# Fitting a nanobody to a strand edge and a helix on a DUF497 protein

An exposed β-strand offers backbone hydrogen bonds only to a partner that lines up with it, while a helix surface calls for side chains of complementary shape and charge. This site on a bacterial DUF497-containing protein asks a nanobody to solve both problems at once.

Target sequence: MDAYERLARCTGFDWDEGNVLKNWVKHRVTAAECEQIFFNCPLVVTEDVGHSQAEGRMYALGQTDGGELLLVVFTFRRNLIRVISARGMSKKERKEYEVS

Starting nanobody: QVQLQESGGGLVQAGGSLRLSCAASGRISNFNLMGWYRQAPGKEREFVATITRNGITDYADSVKGRFTISRDNAKNTVYLQMNSLKPEDTAVYYCAAYRVRSGDSPNILIIYVYWGQGTQVTVSS

Here is the predicted structure of the unmutated complex.
Amino acid sequence: MDAYERLARCTGFDWDEGNVLKNWVKHRVTAAECEQIFFNCPLVVTEDVGHSQAEGRMYALGQTDGGELLLVVFTFRRNLIRVISARGMSKKERKEYEVS
Amino acid sequence: QVQLQESGGGLVQAGGSLRLSCAASGRISNFNLMGWYRQAPGKEREFVATITRNGITDYADSVKGRFTISRDNAKNTVYLQMNSLKPEDTAVYYCAAYRVRSGDSPNILIIYVYWGQGTQVTVSS
Repeated sequence: MDAYERLARCTGFDWDEGNVLKNWVKHRVTAAECEQIFFNCPLVVTEDVGHSQAEGRMYALGQTDGGELLLVVFTFRRNLIRVISARGMSKKERKEYEVS
Repeated sequence: QVQLQESGGGLVQAGGSLRLSCAASGRISNFNLMGWYRQAPGKEREFVATITRNGITDYADSVKGRFTISRDNAKNTVYLQMNSLKPEDTAVYYCAAYRVRSGDSPNILIIYVYWGQGTQVTVSS
């Protein structure tokens, strides 16, 4: 199943104590902000399907309801999105996102 | 720039039917996947149905047999025919479109996701 088809079937997010506070402590990004980018336009998701067997890691560029520009790294757990890390976009990432 | 515009929502009695439409505007066409999602008050947005560019459909169990998704690729438009409507179908319905392209190297795929603003469907008992 292609990554965009899996993304389209997702029903929610997989949060526990292991990932809910990590991005807040390190990058001041809340779980709610991570979720928001998946429902605001545009959302740009990159899958690396490289020869070394991509580890199922996905990279999302998007914006929060308040307009903050984030990079969110995630994986799929069944029909749930599991956020691995989240931070503000770099200068290069913002430029690529804004012309998308 | 891609914009999705939903239409066709409204108030309908239980057992009735509605047909939703969602037209994509802008330069992008041939979306790999188009679909519908819904969100009832106090609940998370849930998958309703998708359709690929080649017409392959997928449905949530709760709507199978009652809802039919279709698309017109020439008009860049997706439709949702909703029959035998129930009060639990009451929600804001959102259109989504997915475009996939190769990145700068052949092993990189880039997925663009676009959302509509939503259209209200209310099913009265």

Numbering runs sequentially along each chain, not by an antibody scheme. At the start, the binder's CDR3 loop pairs with the backbone of target Leu43, Val45, Glu47 and Val49, while its loops and framework together cover the target helix carrying Tyr4, Ala8 and Arg9.

All structures and shifts in binding here are predicted, not measured. Every change is in the binder, and each variant is compared with its parent, the best design so far.

## p.Asn107Arg/p.Ile111Val

Q: Is p.Asn107Arg/p.Ile111Val neutral for predicted binding?

A: No, it is detrimental. In the parent, Asn107 pairs with the backbone of target Val49, and binder Ile111 nestles against target Ala3, Tyr4 and Val45. The variant cannot be placed reliably, and neither change can be blamed alone.

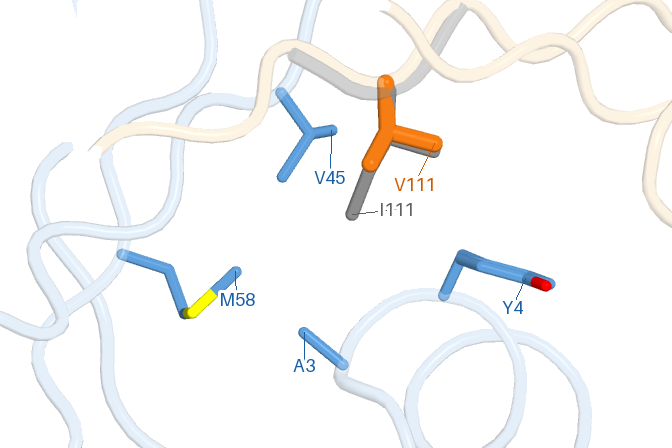
Close-up of p.Ile111Val, with the old side chain gray, the new one orange, and target Ala3, Tyr4, Val45 and Met58 blue. The close-ups each come from a single predicted structure, whose polar contacts are dashed; a bond that most other predictions lack is treated as absent in the text.

## p.Ile111Met/p.Tyr114Leu

Q: Would you expect p.Ile111Met/p.Tyr114Leu to loosen the binder's hold?

A: Yes, the modelled hold loosens greatly. A flexible chain replaces branched Ile111, and the binder loses the Tyr114 ring that grazes target Cys41. Either could spoil the fit, but no dependable structure shows how.

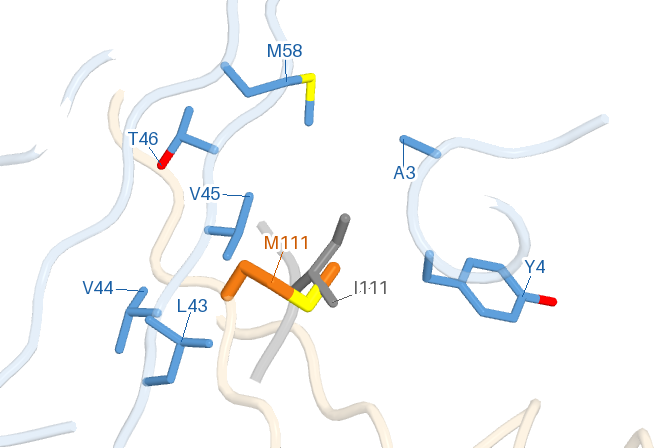
The p.Ile111Met change, overlaid on the parent's pose near target Ala3, Tyr4 and Val45.

## p.Tyr98Phe

Q: Gain, loss or no change from p.Tyr98Phe?

A: A large predicted loss. Binder Tyr98 rests against target Tyr4 and Ala8. Only its hydroxyl is removed, yet the binder's placement becomes uncertain. The parent's contacts do not explain this.

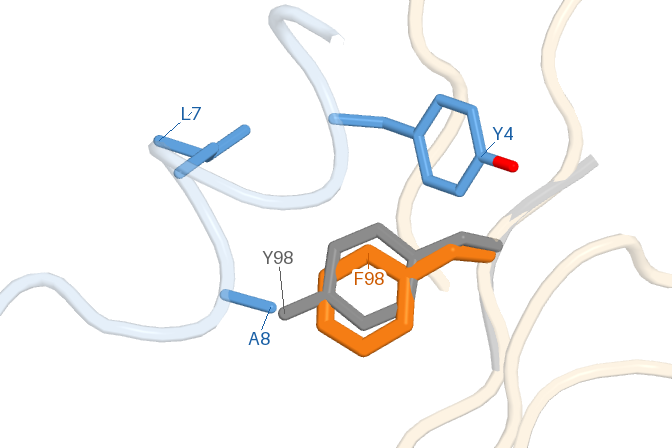
The p.Tyr98Phe change, overlaid on the parent's pose beside target Tyr4, Leu7 and Ala8.

## p.Leu33Val/p.Val113Tyr

Q: Is it true that p.Leu33Val/p.Val113Tyr would leave binding unaffected?

A: No, predicted binding drops steeply. Binder Leu33 touches target Tyr4, and binder Val113 lies against target Leu43, backbone bonded to backbone. Shortening the first may open a gap and enlarging the second may crowd the strand, though there is no trustworthy pose to check.

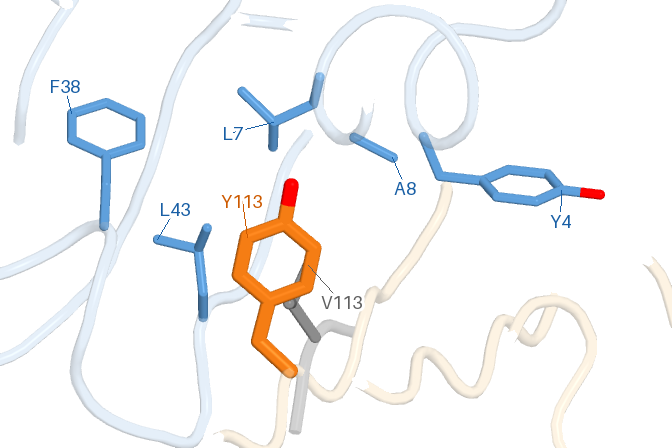
The p.Val113Tyr change, with target Tyr4, Leu7, Phe38 and Leu43.

## p.Tyr98Phe/p.Leu109Asn

Q: Is p.Tyr98Phe/p.Leu109Asn neutral as far as binding goes?

A: No, it is predicted to be highly beneficial, and this variant becomes the parent. Binder Asn109 keeps the backbone bond to target Glu47 and adds a hydrogen bond that leucine's side chain cannot make. Binder Phe98 reaches target Leu7 as well as Tyr4 and Ala8, while binder Tyr37 loses its packing against that alanine. Since p.Tyr98Phe alone does badly, Asn109 accounts for the turnaround; whether Phe98 helps alongside it is untested.

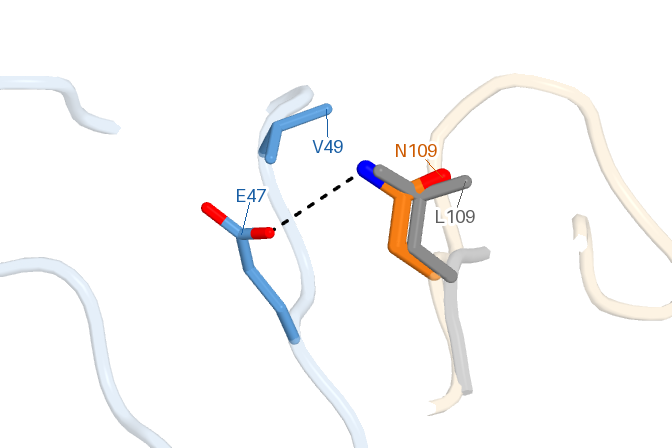
The p.Leu109Asn change, with target Glu47 and Val49.

## p.Asp58Asn/p.Val113Thr

Q: Would you expect p.Asp58Asn/p.Val113Thr to loosen the hold?

A: Yes, the computed hold is far looser. Neutralizing binder Asp58 reduces its salt bridge with target Arg9 to simple contact. Binder Thr113, a polar counterpart of valine, loses target Leu43 and only brushes Cys41. The pose shifts, giving up some packing at target Tyr4 and Phe39. Either change could be responsible.

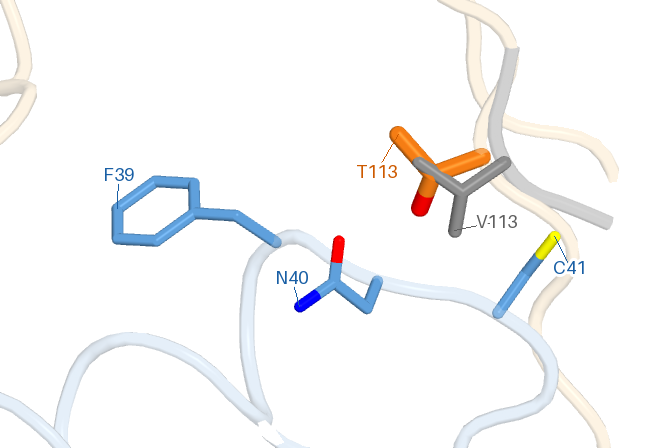
The p.Val113Thr change near target Phe39, Asn40 and Cys41, with the parent overlaid on the new pose.

## p.Ile108His

Q: Gain, loss or no change from p.Ile108His?

A: A large loss in predicted binding. Binder Ile108 lies against target Asp48. Histidine might seem a good neighbour for an acid, but no convincing pose emerges. Isoleucine's β-branching, which favors extended backbone, may matter more.

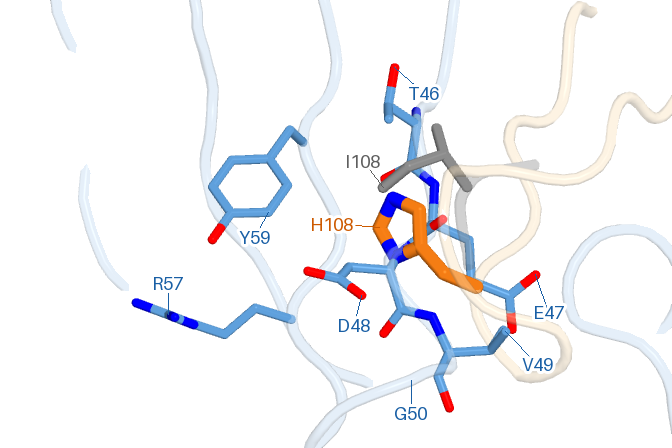
The p.Ile108His change, overlaid on the parent's pose near target Thr46, Glu47 and Asp48.

## p.Asn109Arg

Q: Is it true that p.Asn109Arg would leave binding unaffected?

A: No, predicted binding rises, making this the new parent. Binder Arg109 keeps the backbone pairing with target Glu47 and trades the side-chain hydrogen bond for a salt bridge to target Asp2. Its length and positive charge plausibly suit this acidic neighbourhood. Binder Tyr37 also settles back against target Ala8.

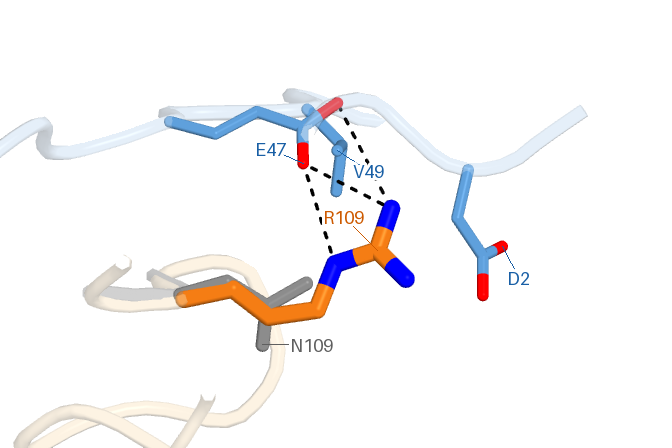
The p.Asn109Arg change, with target Asp2, Glu47 and Val49.

## p.Arg99Tyr/p.Arg109Asn

Q: Is p.Arg99Tyr/p.Arg109Asn neutral for binding?

A: No, it is modelled as beneficial, and both changes carry forward. Binder Asn109 gives up target Asp2 and regains its hydrogen bond to Glu47. Binder Tyr114 gains packing with target Pro42, while binder Tyr37 loses packing with target Ala8.

Only Tyr99 distinguishes this variant from the earlier Asn109 parent, so it earns the credit. Neither residue at position 99 contacts the target consistently, which suggests an indirect effect, perhaps on loop shape.

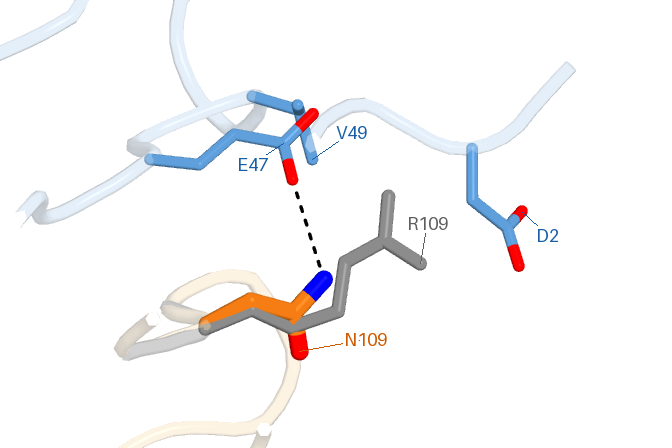
The p.Arg109Asn change, with target Asp2, Glu47 and Val49.

## p.Asn107Ser/p.Val113Tyr

Q: Would you expect p.Asn107Ser/p.Val113Tyr to loosen the hold?

A: Yes, the predicted hold weakens sharply. Binder Tyr113 finds hydrogen bonds to the backbone of target Phe38, Phe39 and Asn40, but the changed positions lose their backbone pairing with target Val49 and Leu43. Binder Asn109 also loses its side-chain bond. The new contacts apparently cannot repay a disrupted strand.

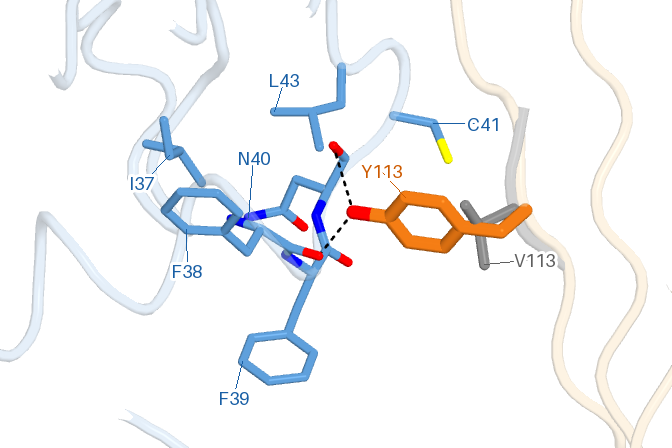
The p.Val113Tyr change near target Phe38, Phe39, Asn40 and Leu43, with the parent overlaid on the new pose.

## p.Tyr59Glu/p.Ile108Tyr

Q: Gain, loss or no change from p.Tyr59Glu/p.Ile108Tyr?

A: A heavy computed loss. Binder Glu59, like the tyrosine before it, merely skims target Arg9 and forms no salt bridge. Binder Tyr108 meets target Thr46 instead of Asp48, and binder Asn109 loses its side-chain bond to target Glu47. The ring may disturb the strand, but its effect is not isolated.

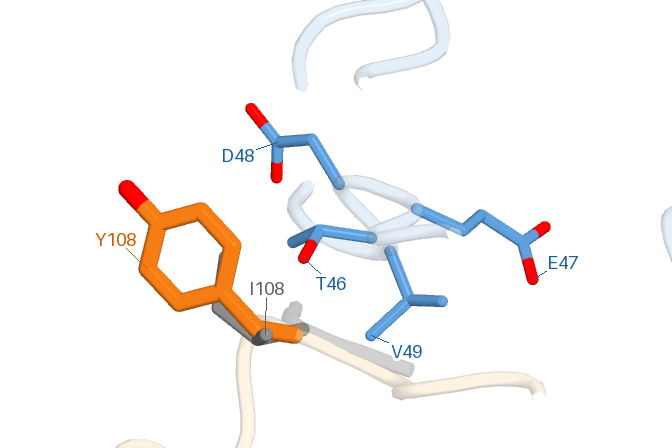
The p.Ile108Tyr change, with target Thr46, Glu47, Asp48 and Val49.

## p.Phe98Ile/p.Ile108Trp

Q: Is it true that p.Phe98Ile/p.Ile108Trp would leave binding unaffected?

A: No, modelled binding falls a long way. Binder Ile98 retains target Tyr4 but loses Leu7 and Ala8. Binder Trp108 spreads across target Thr46, Glu47, Asp48 and Tyr59, while binder Asn109 exchanges its side-chain bond for contact with target Val49. Broader contact does not appear to compensate for these losses.

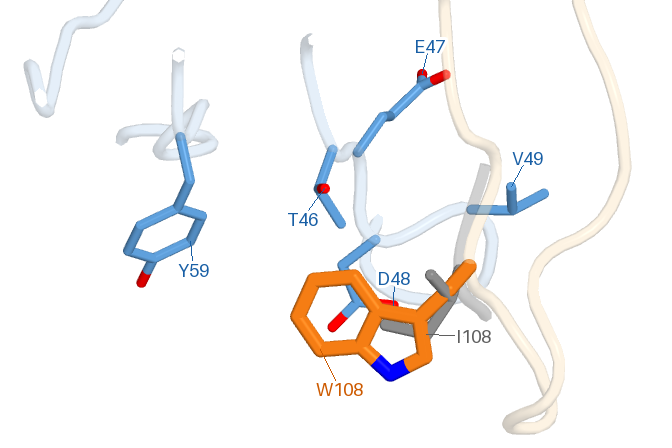
The p.Ile108Trp change, with target Thr46, Glu47, Asp48 and Tyr59.

## p.Asn109Leu

Q: Is p.Asn109Leu a neutral change for binding?

A: No, it is predicted to be very detrimental. Binder Leu109 keeps the backbone bond to target Glu47 and leans on Val49, but its side chain cannot donate a hydrogen bond. Asparagine and arginine both fare better, suggesting that this position needs a polar partner for the nearby target acids.

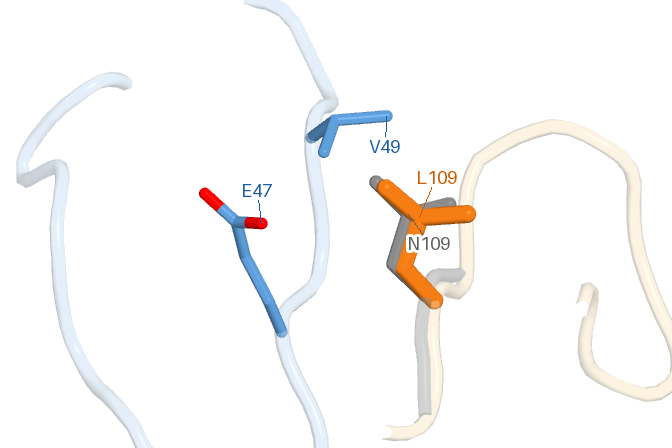
The p.Asn109Leu change, with target Glu47 and Val49.

## p.Tyr114Met

Q: Would you expect p.Tyr114Met to loosen the hold?

A: Yes, the predicted hold is much looser. Binder Tyr114 covers target Cys41 and Pro42, whereas the methionine variant has no well-defined placement. Aromatic rings stack well against proline, and a flexible chain probably cannot replace that flat face.

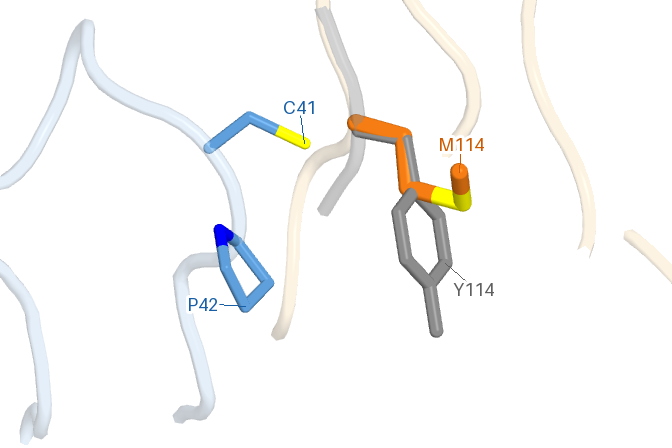
The p.Tyr114Met change, overlaid on the parent's pose beside target Cys41 and Pro42.

## p.Asn107Gly

Q: Gain, loss or no change from p.Asn107Gly?

A: Essentially no predicted change, so the parent stays. Binder Gly107 loses asparagine's packing against target Val49 and Gly50 but keeps the backbone bond to Val49. The main chain seems to do the useful work here.

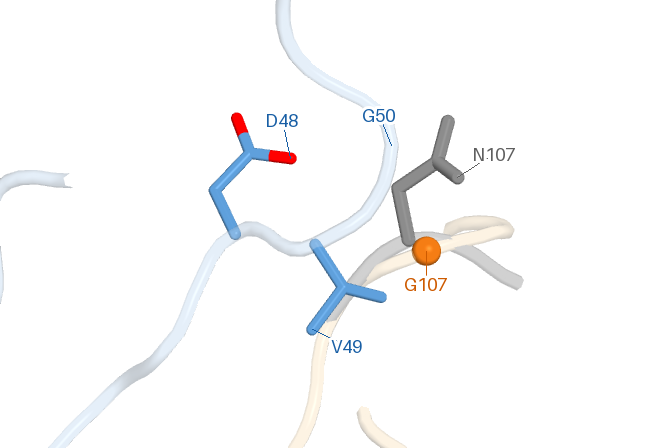
The p.Asn107Gly change, with target Asp48, Val49 and Gly50.

## p.Tyr59Trp/p.Ile108Leu

Q: Is it true that p.Tyr59Trp/p.Ile108Leu would leave binding unaffected?

A: No, computed binding drops greatly. Binder Trp59 makes no lasting contact, and binder Leu108 meets target Val44 instead of Asp48. The side-chain bond from binder Asn109 to target Glu47 disappears. Losing β-branching may let the loop rearrange, although Trp59 could contribute.

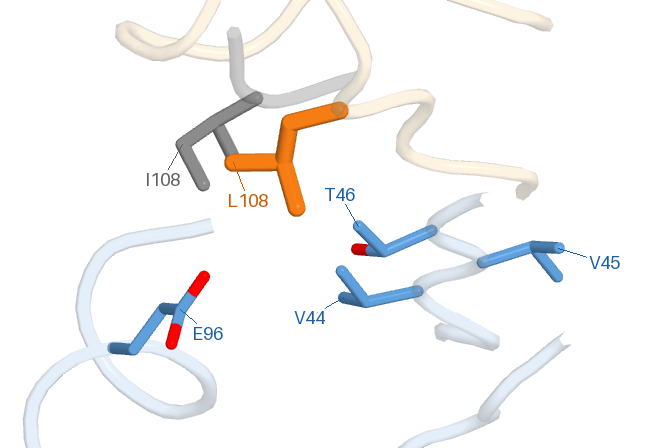
The p.Ile108Leu change near target Val44, Val45 and Thr46, with the parent overlaid on the new pose.

## p.Ile111Val/p.Tyr114Phe

Q: Is p.Ile111Val/p.Tyr114Phe neutral as far as binding goes?

A: No, it is strongly detrimental in the prediction. The binder loses just a methyl group near target Ala3, Tyr4 and Val45 and a hydroxyl from the ring beside target Pro42, yet its pose becomes unreliable. A close fit may be needed at either position or both.

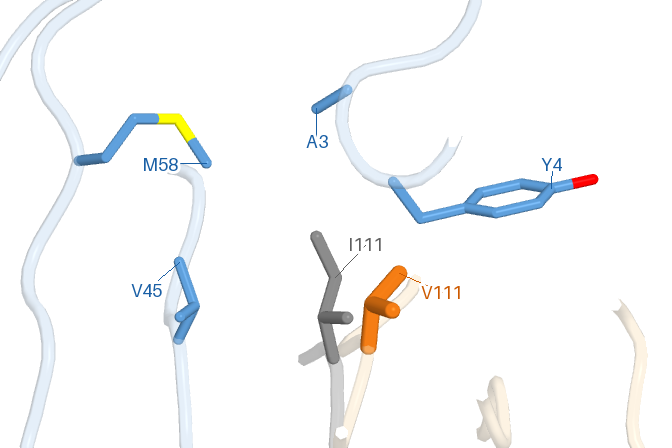
The p.Ile111Val change, overlaid on the parent's pose near target Ala3, Tyr4, Val45 and Met58.

## p.Ile110Phe

Q: Would you expect p.Ile110Phe to loosen the hold?

A: Yes, the modelled hold loosens. Binder Ile110 only grazes target Val44, Val45 and Thr46. Phenylalanine sits more firmly on that threonine, but binder Asn109 loses its side-chain bond to target Glu47, apparently a poor exchange.

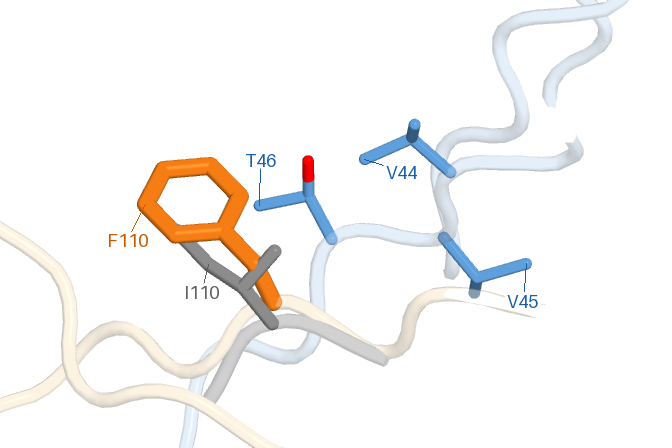
The p.Ile110Phe change, with target Val44, Val45 and Thr46.

## p.Val100Tyr/p.Ile111Met

Q: Gain, loss or no change from p.Val100Tyr/p.Ile111Met?

A: A large predicted loss. Binder Val100 and Ile111 both press against target Tyr4. Longer side chains may crowd that ring, but the variant yields no credible pose, and the two effects cannot be separated.

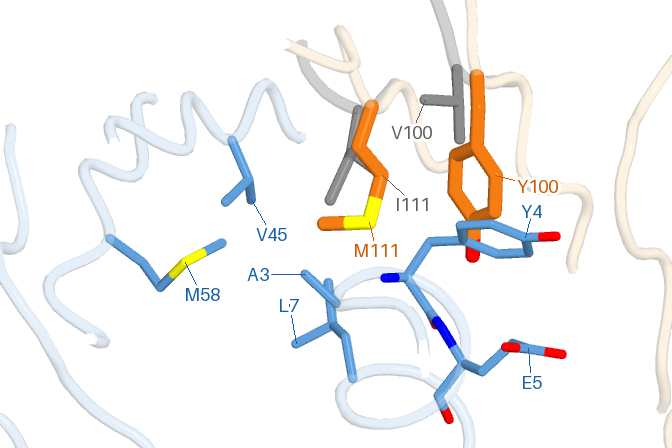
The p.Val100Tyr/p.Ile111Met changes, overlaid on the parent's pose near target Ala3, Tyr4 and Val45.

## The best design: p.Tyr98Phe/p.Arg99Tyr/p.Leu109Asn

This design has a confidently modelled interface and far better predicted binding than the start.

Its sequence: QVQLQESGGGLVQAGGSLRLSCAASGRISNFNLMGWYRQAPGKEREFVATITRNGITDYADSVKGRFTISRDNAKNTVYLQMNSLKPEDTAVYYCAAFYVRSGDSPNINIIYVYWGQGTQVTVSS

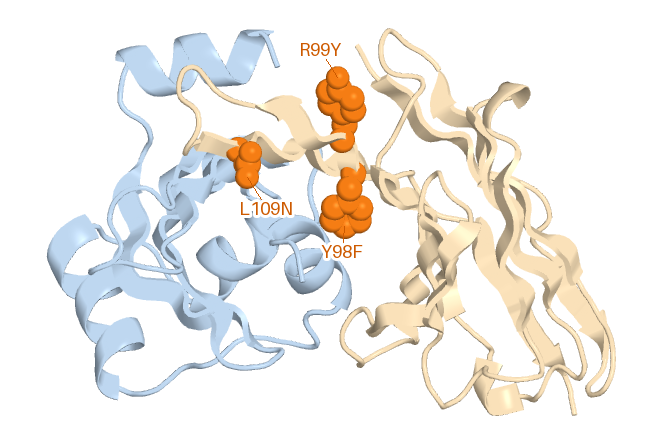
The whole final complex, with the target pale blue, the binder pale orange and the side chains that differ from the start as orange spheres.

## What this target wants from a binder

The predictions favor an extended CDR3 whose positions 107, 109, 111 and 113 pair with the backbone of target Val49, Glu47, Val45 and Leu43. Binder position 109 does best with a hydrogen-bond donor, asparagine or arginine, while 107 can do without a side chain. Isoleucine is favored at 108, 110 and 111 and valine at 113, although the evidence for 111 and 113 comes only from paired changes.

Around that strand, the favored binder has an aromatic ring at 98 against the target helix, Tyr114 against target Pro42, and tyrosine at 99, probably as indirect support. It also retains compact side chains around target Tyr4 and the salt bridge from binder Asp58 to target Arg9.

The predictions argue against leucine at binder position 109, methionine at 114, and rings at 108, 110 or 113. Here, added contact does not pay when it costs the strand pairing or the polar interaction at 109.